Student: The target is a tail protein from Candidatus Desulfatibia profunda.

Target sequence: MAADDFTITPTWVDVVDPIFNNVVTLSENYKKDFQNISDIPIERFVLRFIGLSDADAETVYEHYKSRYAGYDDFAWKTAAIPTYINGFCDLGGADLAGRWIDGSLKITHGAYHVDMELTFEKTI

Starting binder: QSLREQFEEVYYEGLELAESEDETSTIVKLLNVYMKDAKSEEDVIEGAKKAIEAFKKAKAEAAAQ

Co-folded model of the target and the binder:
Amino acid sequence: MAADDFTITPTWVDVVDPIFNNVVTLSENYKKDFQNISDIPIERFVLRFIGLSDADAETVYEHYKSRYAGYDDFAWKTAAIPTYINGFCDLGGADLAGRWIDGSLKITHGAYHVDMELTFEKTI
Amino acid sequence: QSLREQFEEVYYEGLELAESEDETSTIVKLLNVYMKDAKSEEDVIEGAKKAIEAFKKAKAEAAAQ
Repeated sequence: MAADDFTITPTWVDVVDPIFNNVVTLSENYKKDFQNISDIPIERFVLRFIGLSDADAETVYEHYKSRYAGYDDFAWKTAAIPTYINGFCDLGGADLAGRWIDGSLKITHGAYHVDMELTFEKTI
Repeated sequence: QSLREQFEEVYYEGLELAESEDETSTIVKLLNVYMKDAKSEEDVIEGAKKAIEAFKKAKAEAAAQ
């Protein structure tokens, strides 16, 4: 298990509508070229952490900082992926390589718990 | 009401029942156990409801002693 692996299971995951990068780039120096990753969409997941202990909240927060927010990639480990999202994404039970999204971290404190939210973008 | 909203309503109901760090740890552990094998969003919500019922029952039984 690498030190940069993410191992905290979220309480709820929203699967964001996948984004296909269908961009036609046109410039004076180039002909009409299609740069298209047509078979591989951009996939994002909103991870909700509800009812975290201070220790688990610190772990999530330190992980986000260790990645310099959205700069460094990491593995979201299979053991920390809720099983029900496999039915949405055909994930195959493998670790997901990806990055946090800059500015996606939200933290709210309750009386005896911490709630957090982060958005994860899968690497192609 | 979306399934995420239904889930959060149920989950926060459980957290609001807890009156200490220990009770919060207990209800979160129960929620995780009942939600662990869910295969759909509906099953997650069902599991959360069962965990809250188990917690309420245990708390009521403790208070009766």

Tutor: All structures and binding outcomes here are computed, and none has been measured experimentally.

Student: Would the R4Q candidate be predicted to bind less well than the starting binder, our reference?

Tutor: Yes, less well. In the first helix, the binder's Arg4 forms a salt bridge with the target's Asp14. Glutamine still rests against the target's Trp12 and Arg48, but has no charge. Losing the bridge apparently outweighs any relief from repulsion by Arg48.

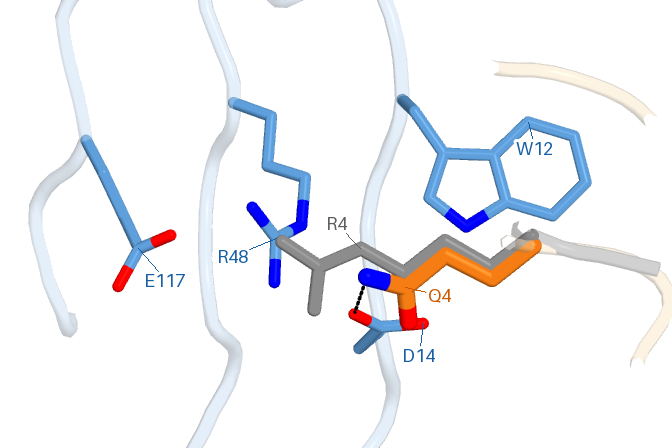
R4Q, with the old side chain gray, the new one orange, and target residues Trp12, Asp14, Arg48 and Glu117 blue. These views use one predicted model apiece and draw its polar contacts as dashes; a bond that most other predictions lack is treated as absent in the text.

Student: What would you expect from E41K?

Tutor: Expect stronger binding, probably. In the third helix, lysine keeps glutamate's contacts with the target's Trp12 and Tyr84, adding a salt bridge to Asp14 and a hydrogen bond to the Val13 backbone. A long, positive side chain seems to suit this acidic spot. This candidate becomes the reference.

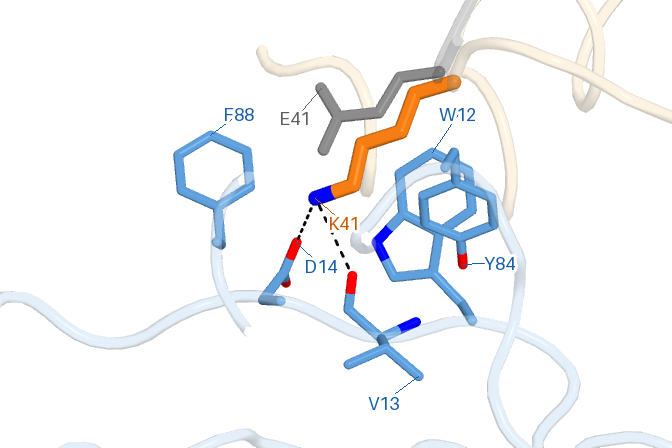
E41K with the target's Trp12, Val13, Asp14 and Tyr84.

Student: Were the binder to carry Y11Q+S20R+E21K, how would it fare?

Tutor: Likely worse than the reference. The binder's Tyr11 lies against the target's Thr11 and Ile50 and hydrogen-bonds to the Ile50 backbone. Glutamine retains only the Ile50 packing, while binder positions 20 and 21 gain nothing near the target's Tyr112. Losing the ring may matter, though its effect is not isolated.

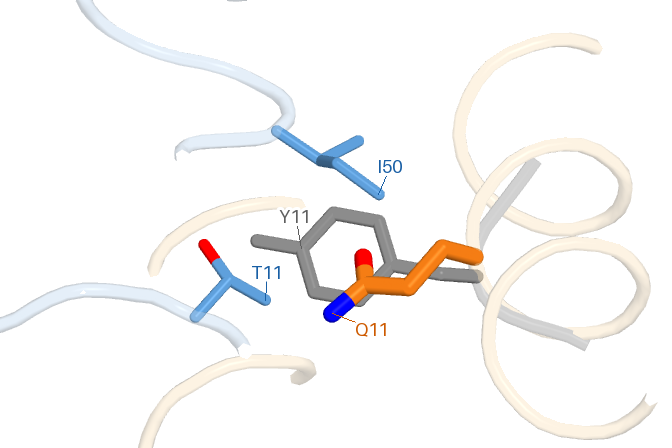
Y11Q with the target's Thr11 and Ile50.

Student: Does L3F+E19S+A38R leave predicted binding unchanged?

Tutor: No, it goes down. Phenylalanine loses the contact that the binder's Leu3 makes with the target's Trp12, and arginine loses the backbone hydrogen bond from loop position 38 to the target's Thr83. Serine preserves position 19's backbone bond to the target's Tyr112. Several other hydrogen bonds vanish, suggesting a shifted fit.

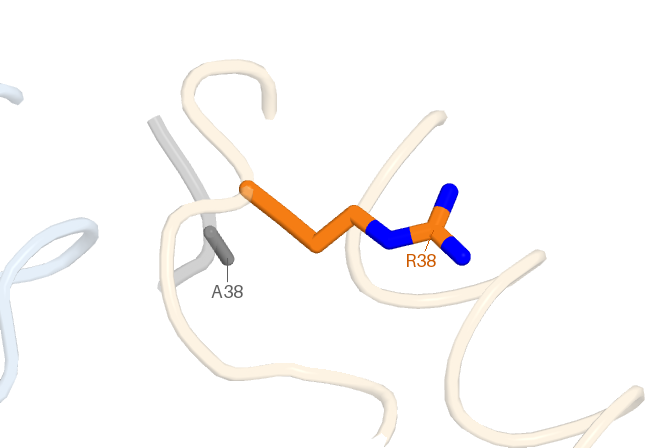
A38R, with no target residue near enough to draw.

Student: Choose one label for L3V+R4I+Y11F: beneficial, detrimental, or neutral.

Tutor: Strongly detrimental, by prediction. No reliable binding arrangement emerges, so the new contacts are unknown. Isoleucine cannot reproduce the binder's Arg4 salt bridges to the target's Asp14 and Glu117, valine shortens the reach toward Trp12, and phenylalanine lacks tyrosine's hydroxyl. Any of these could contribute.

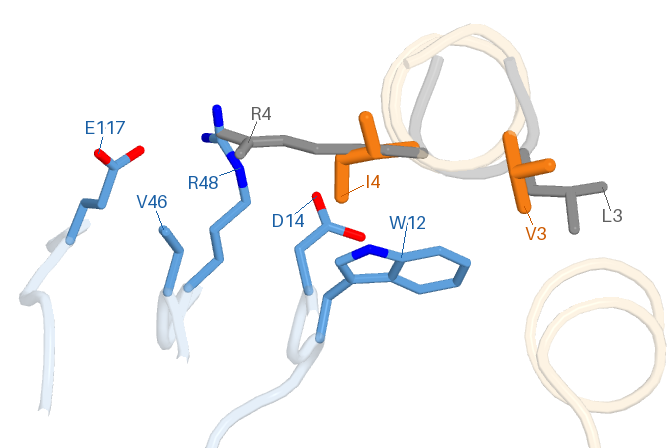
R4I and L3V with the target's Trp12, Asp14, Arg48 and Glu117.

Student: Would V33K+K41L+I45L be expected to bind less well than the reference?

Tutor: Yes, far less well, and the binder's placement becomes uncertain. Leucine cannot make the bonds from the binder's Lys41 to the target's Asp14 and Val13, a plausible cause. Binder positions 33 and 45 have little or no target contact, but might affect the fold.

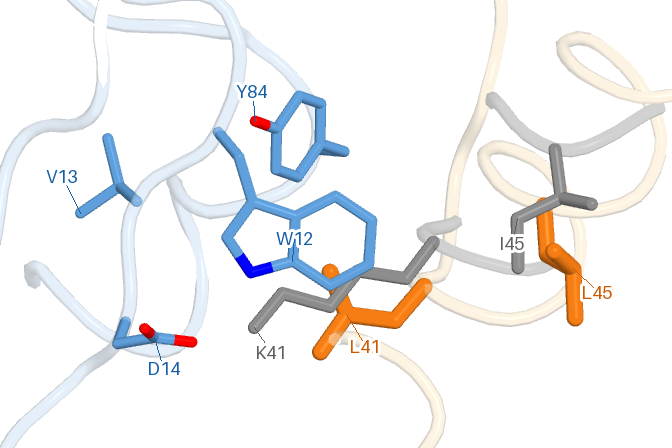
K41L and I45L with the target's Trp12, Val13, Asp14 and Tyr84.

Student: What would you expect from E8L+Y11F+Y12M?

Tutor: Expect much weaker binding, with no dependable docking. These first-helix residues surround the target's Ile50. The binder's Glu8 also pairs with the target's Arg48, and its Tyr12 hydrogen-bonds to Arg48 and Asp115. The substitutions strip out the polar groups, suggesting that hydrophobic contact alone is insufficient here.

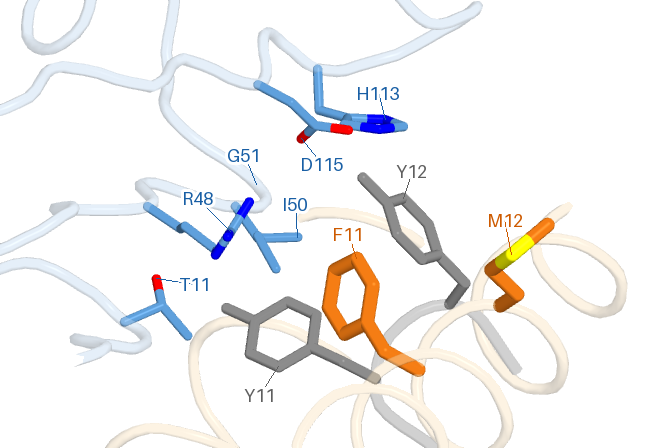
Y11F and Y12M with the target's Thr11, Arg48, Ile50 and Asp115.

Student: How would a binder carrying I45V fare?

Tutor: Likely far worse than the reference. The binder's Ile45 only grazes the target's Trp12, and the shorter valine loses that contact. Elsewhere, the binder's Glu8 and Tyr12 lose their bonds to the target's Arg48, and its Arg4 loses Glu117. The small local change does not readily explain so large a drop.

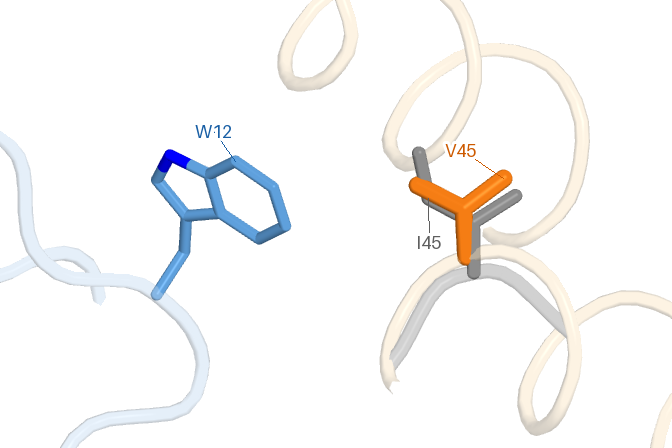
I45V with the target's Trp12.

Student: Does S20F+V28Q+K39M leave predicted binding unchanged?

Tutor: No, it falls sharply, and the complex cannot be modelled with confidence. The binder's Val28, in the second helix, sits against the target's Gly51, where a longer, polar glutamine may fit poorly. The two loop substitutions replace residues that only brush the target, but could also contribute.

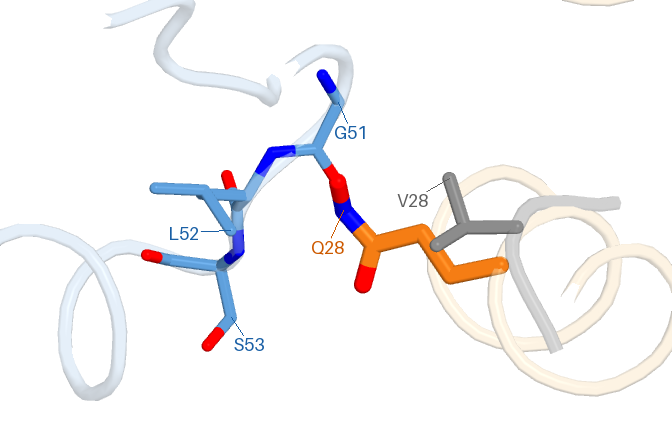
V28Q with the target's Gly51, Leu52 and Ser53.

Student: Is Q6F beneficial, detrimental, or neutral?

Tutor: The prediction is strongly detrimental. Neither residue at this first-helix position holds a contact with the target. Yet the binder's Arg4, Tyr11 and Tyr12 each lose a polar interaction, and its Glu21 approaches the target's similarly charged Asp54. The effect appears indirect, and its cause is unclear.

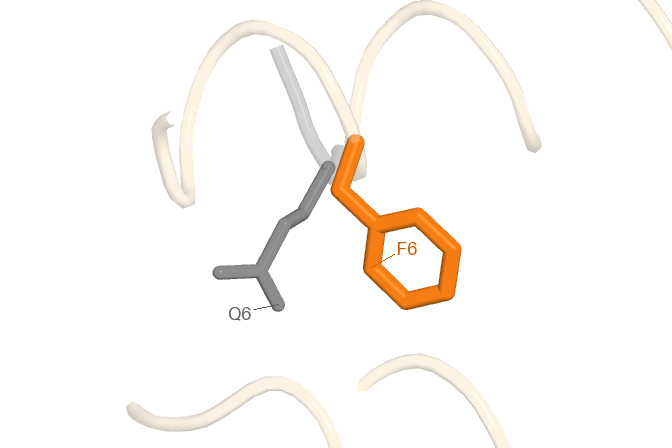
Q6F, with no target residue near enough to draw.

Student: Would L31S+V33I+M35Q be predicted to bind less well than the reference?

Tutor: No, it would bind better, and it becomes the reference. None of the new second-helix residues engages the target consistently, and the binder's Met35 had only a faint contact with the target's Thr11. The binder's Tyr11 even loses its hydrogen bond to the target's Ile50. The contacts do not explain this gain.

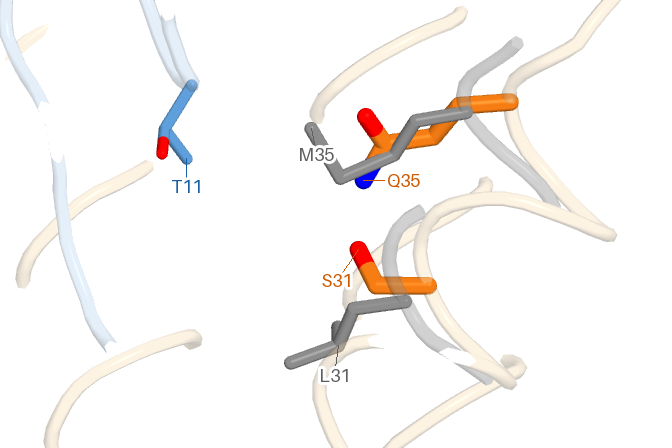
M35Q and L31S with the target's Thr11.

Student: What would you expect from N32R+I45V+G47A?

Tutor: Expect stronger binding, probably, making this the new reference. Unlike asparagine, the binder's Arg32 reaches the backbone of the target's Thr9 and forms a hydrogen bond. Its Ala47 makes no target contact but may steady the third helix. Its Val45 now retains contact with the target's Trp12.

The same bonds to the target's Arg48 and Glu117 disappear as with I45V alone, so their loss need not be damaging. Context evidently matters, and no single substitution can take the credit.

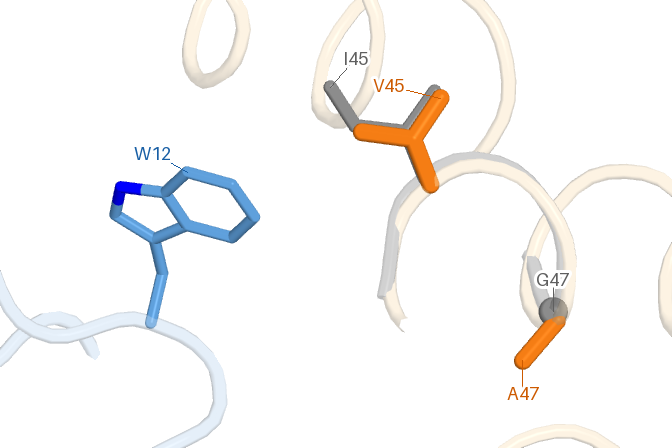
I45V and G47A with the target's Trp12.

Student: Were the binder to carry L3Y+E21K+A38W, how would it fare?

Tutor: Likely far worse than the reference. The binder's Lys21 turns repulsion from the target's Asp54 into a salt bridge, and its Tyr3 keeps contact with Trp12. Its Trp38 lies against the target's Pro82, Thr83 and Tyr84, but loses the backbone bond to Thr83, as arginine did. Bulk there may displace the loop, though no candidate tests that alone.

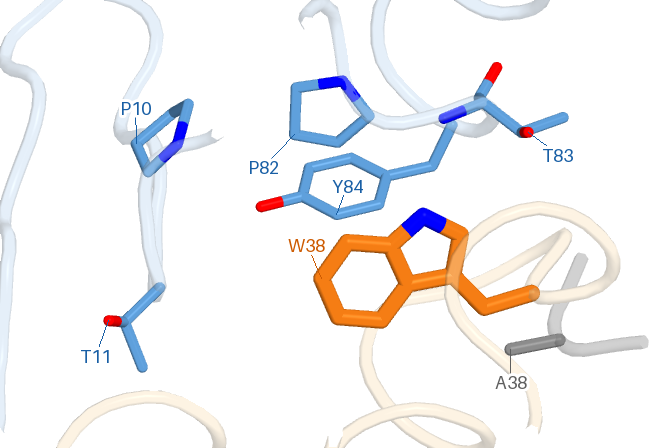
A38W with the target's Pro82, Thr83 and Tyr84.

Student: Does R4N+K41M+V44I leave predicted binding unchanged?

Tutor: No, it drops steeply. All three positions still touch the target's Trp12, and the binder's Asn4 and Glu8 gain bonds to Arg48. However, both salt bridges to the target's Asp14 disappear, along with the bond to its Val13. Together with R4Q and E41K, this suggests that positive charge near Asp14 matters.

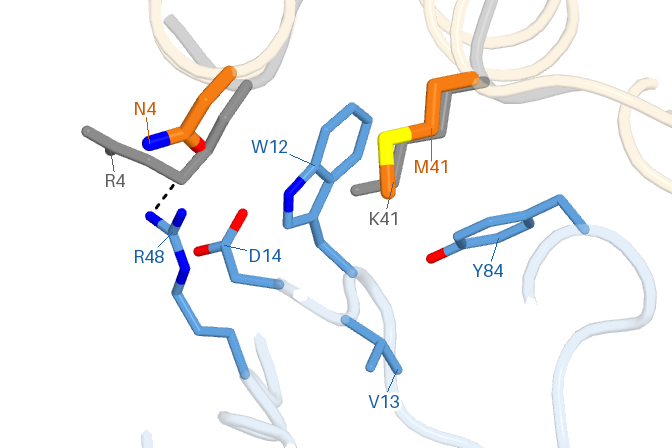
K41M and R4N with the target's Trp12, Val13, Asp14 and Arg48.

Student: Which label fits E21D+R32L+K39N: beneficial, detrimental, or neutral?

Tutor: Strongly detrimental, as computed. Leucine loses the hydrogen bond from the binder's Arg32 to the target's Thr9. The shorter Asp21 of the binder avoids the target's Asp54 but largely withdraws from Tyr112, and its Asn39 remains peripheral. Either loss could contribute.

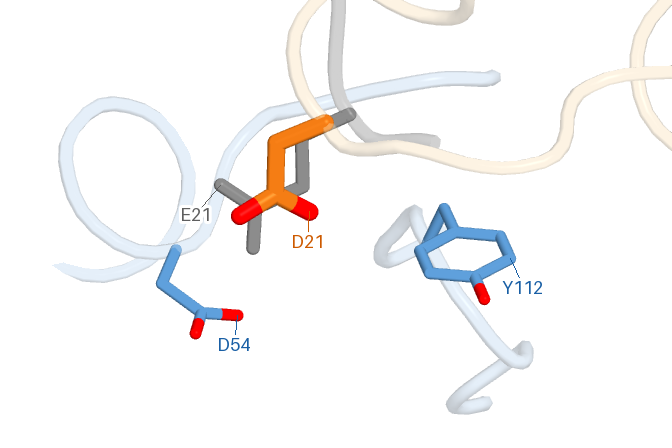
E21D with the target's Asp54 and Tyr112.

Student: Would E8D+L15I+E21L be expected to bind less well than the reference?

Tutor: Yes, far less well, with no trustworthy placement on the target. The binder's Glu8, Leu15 and Glu21 contact the target's Ile50, His113 and Tyr112, respectively. Aspartate shortens the reach, isoleucine branches closer to the backbone, and leucine removes a charge, but their effects cannot be separated.

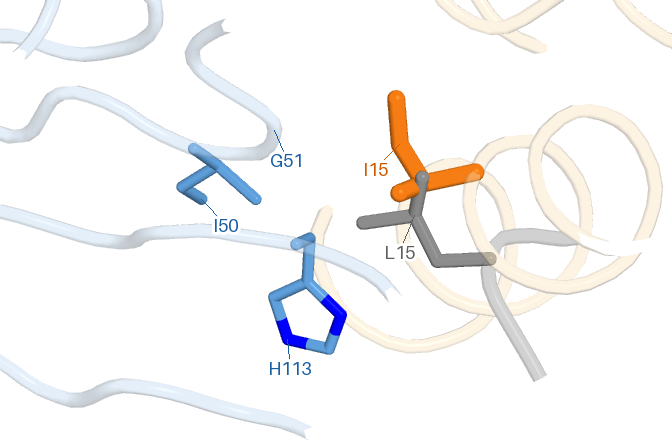
L15I with the target's Ile50, Gly51 and His113.

Student: What would you expect from Y12W+L15N+E21T?

Tutor: Expect much weaker binding, again without a credible modelled complex. Tryptophan is bulkier than the binder's Tyr12 and lacks the hydroxyl suited to bonding with the target's Asp115. Asparagine and threonine offer less nonpolar reach toward the target's His113 and Tyr112. These remain possible explanations only.

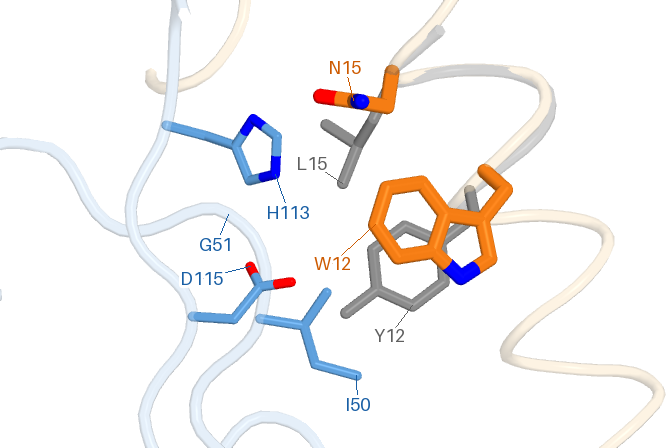
Y12W and L15N with the target's Ile50, His113 and Asp115.

Student: Which design is best overall?

Tutor: The one carrying E41K, L31S+V33I+M35Q and N32R+I45V+G47A. Its interface is confidently modelled, and its predicted binding is far better than the starting binder's.

Final sequence: QSLREQFEEVYYEGLELAESEDETSTIVKLSRIYQKDAKSKEDVVEAAKKAIEAFKKAKAEAAAQ

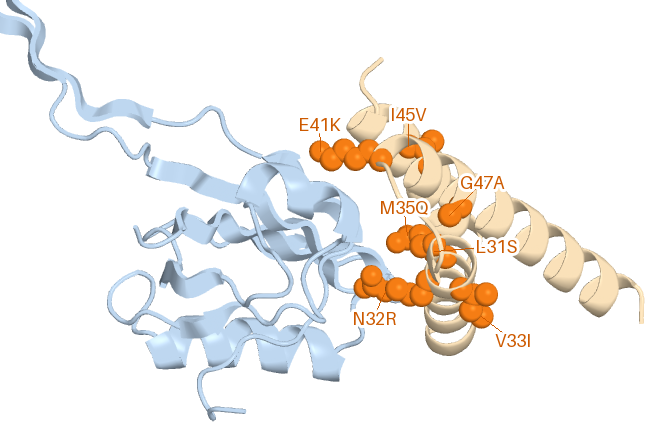
The final complex, with the target pale blue, the binder pale orange, and side chains that differ from the start as orange spheres.

Student: What does this target want from a binder?

Tutor: The predictions favor long, positive side chains at binder positions 4 and 41, pairing with the target's Asp14. Single substitutions support both. Around the target's Trp12, they favor nonpolar contact from the binder's Leu3, Phe7, Val44 and Val45, although Val45 fares well only in combination.

With less direct evidence, they favor tyrosines at binder positions 11 and 12 against the target's Ile50, with the latter bonding to Asp115. The binder's Glu8 adds contact with Ile50, and its Leu15 and Glu21 cover the target's His113 and Tyr112. Compact residues at binder positions 28 and 38 appear to suit the target's Gly51 and Thr83, while arginine at 32 reaches the Thr9 backbone.

The predictions argue against removing the charges near the target's Asp14, stripping the binder's first helix of polar groups, or adding bulk at its position 38. They also warn against assuming that an extra salt bridge guarantees improvement, or that a position away from the interface is safe to change.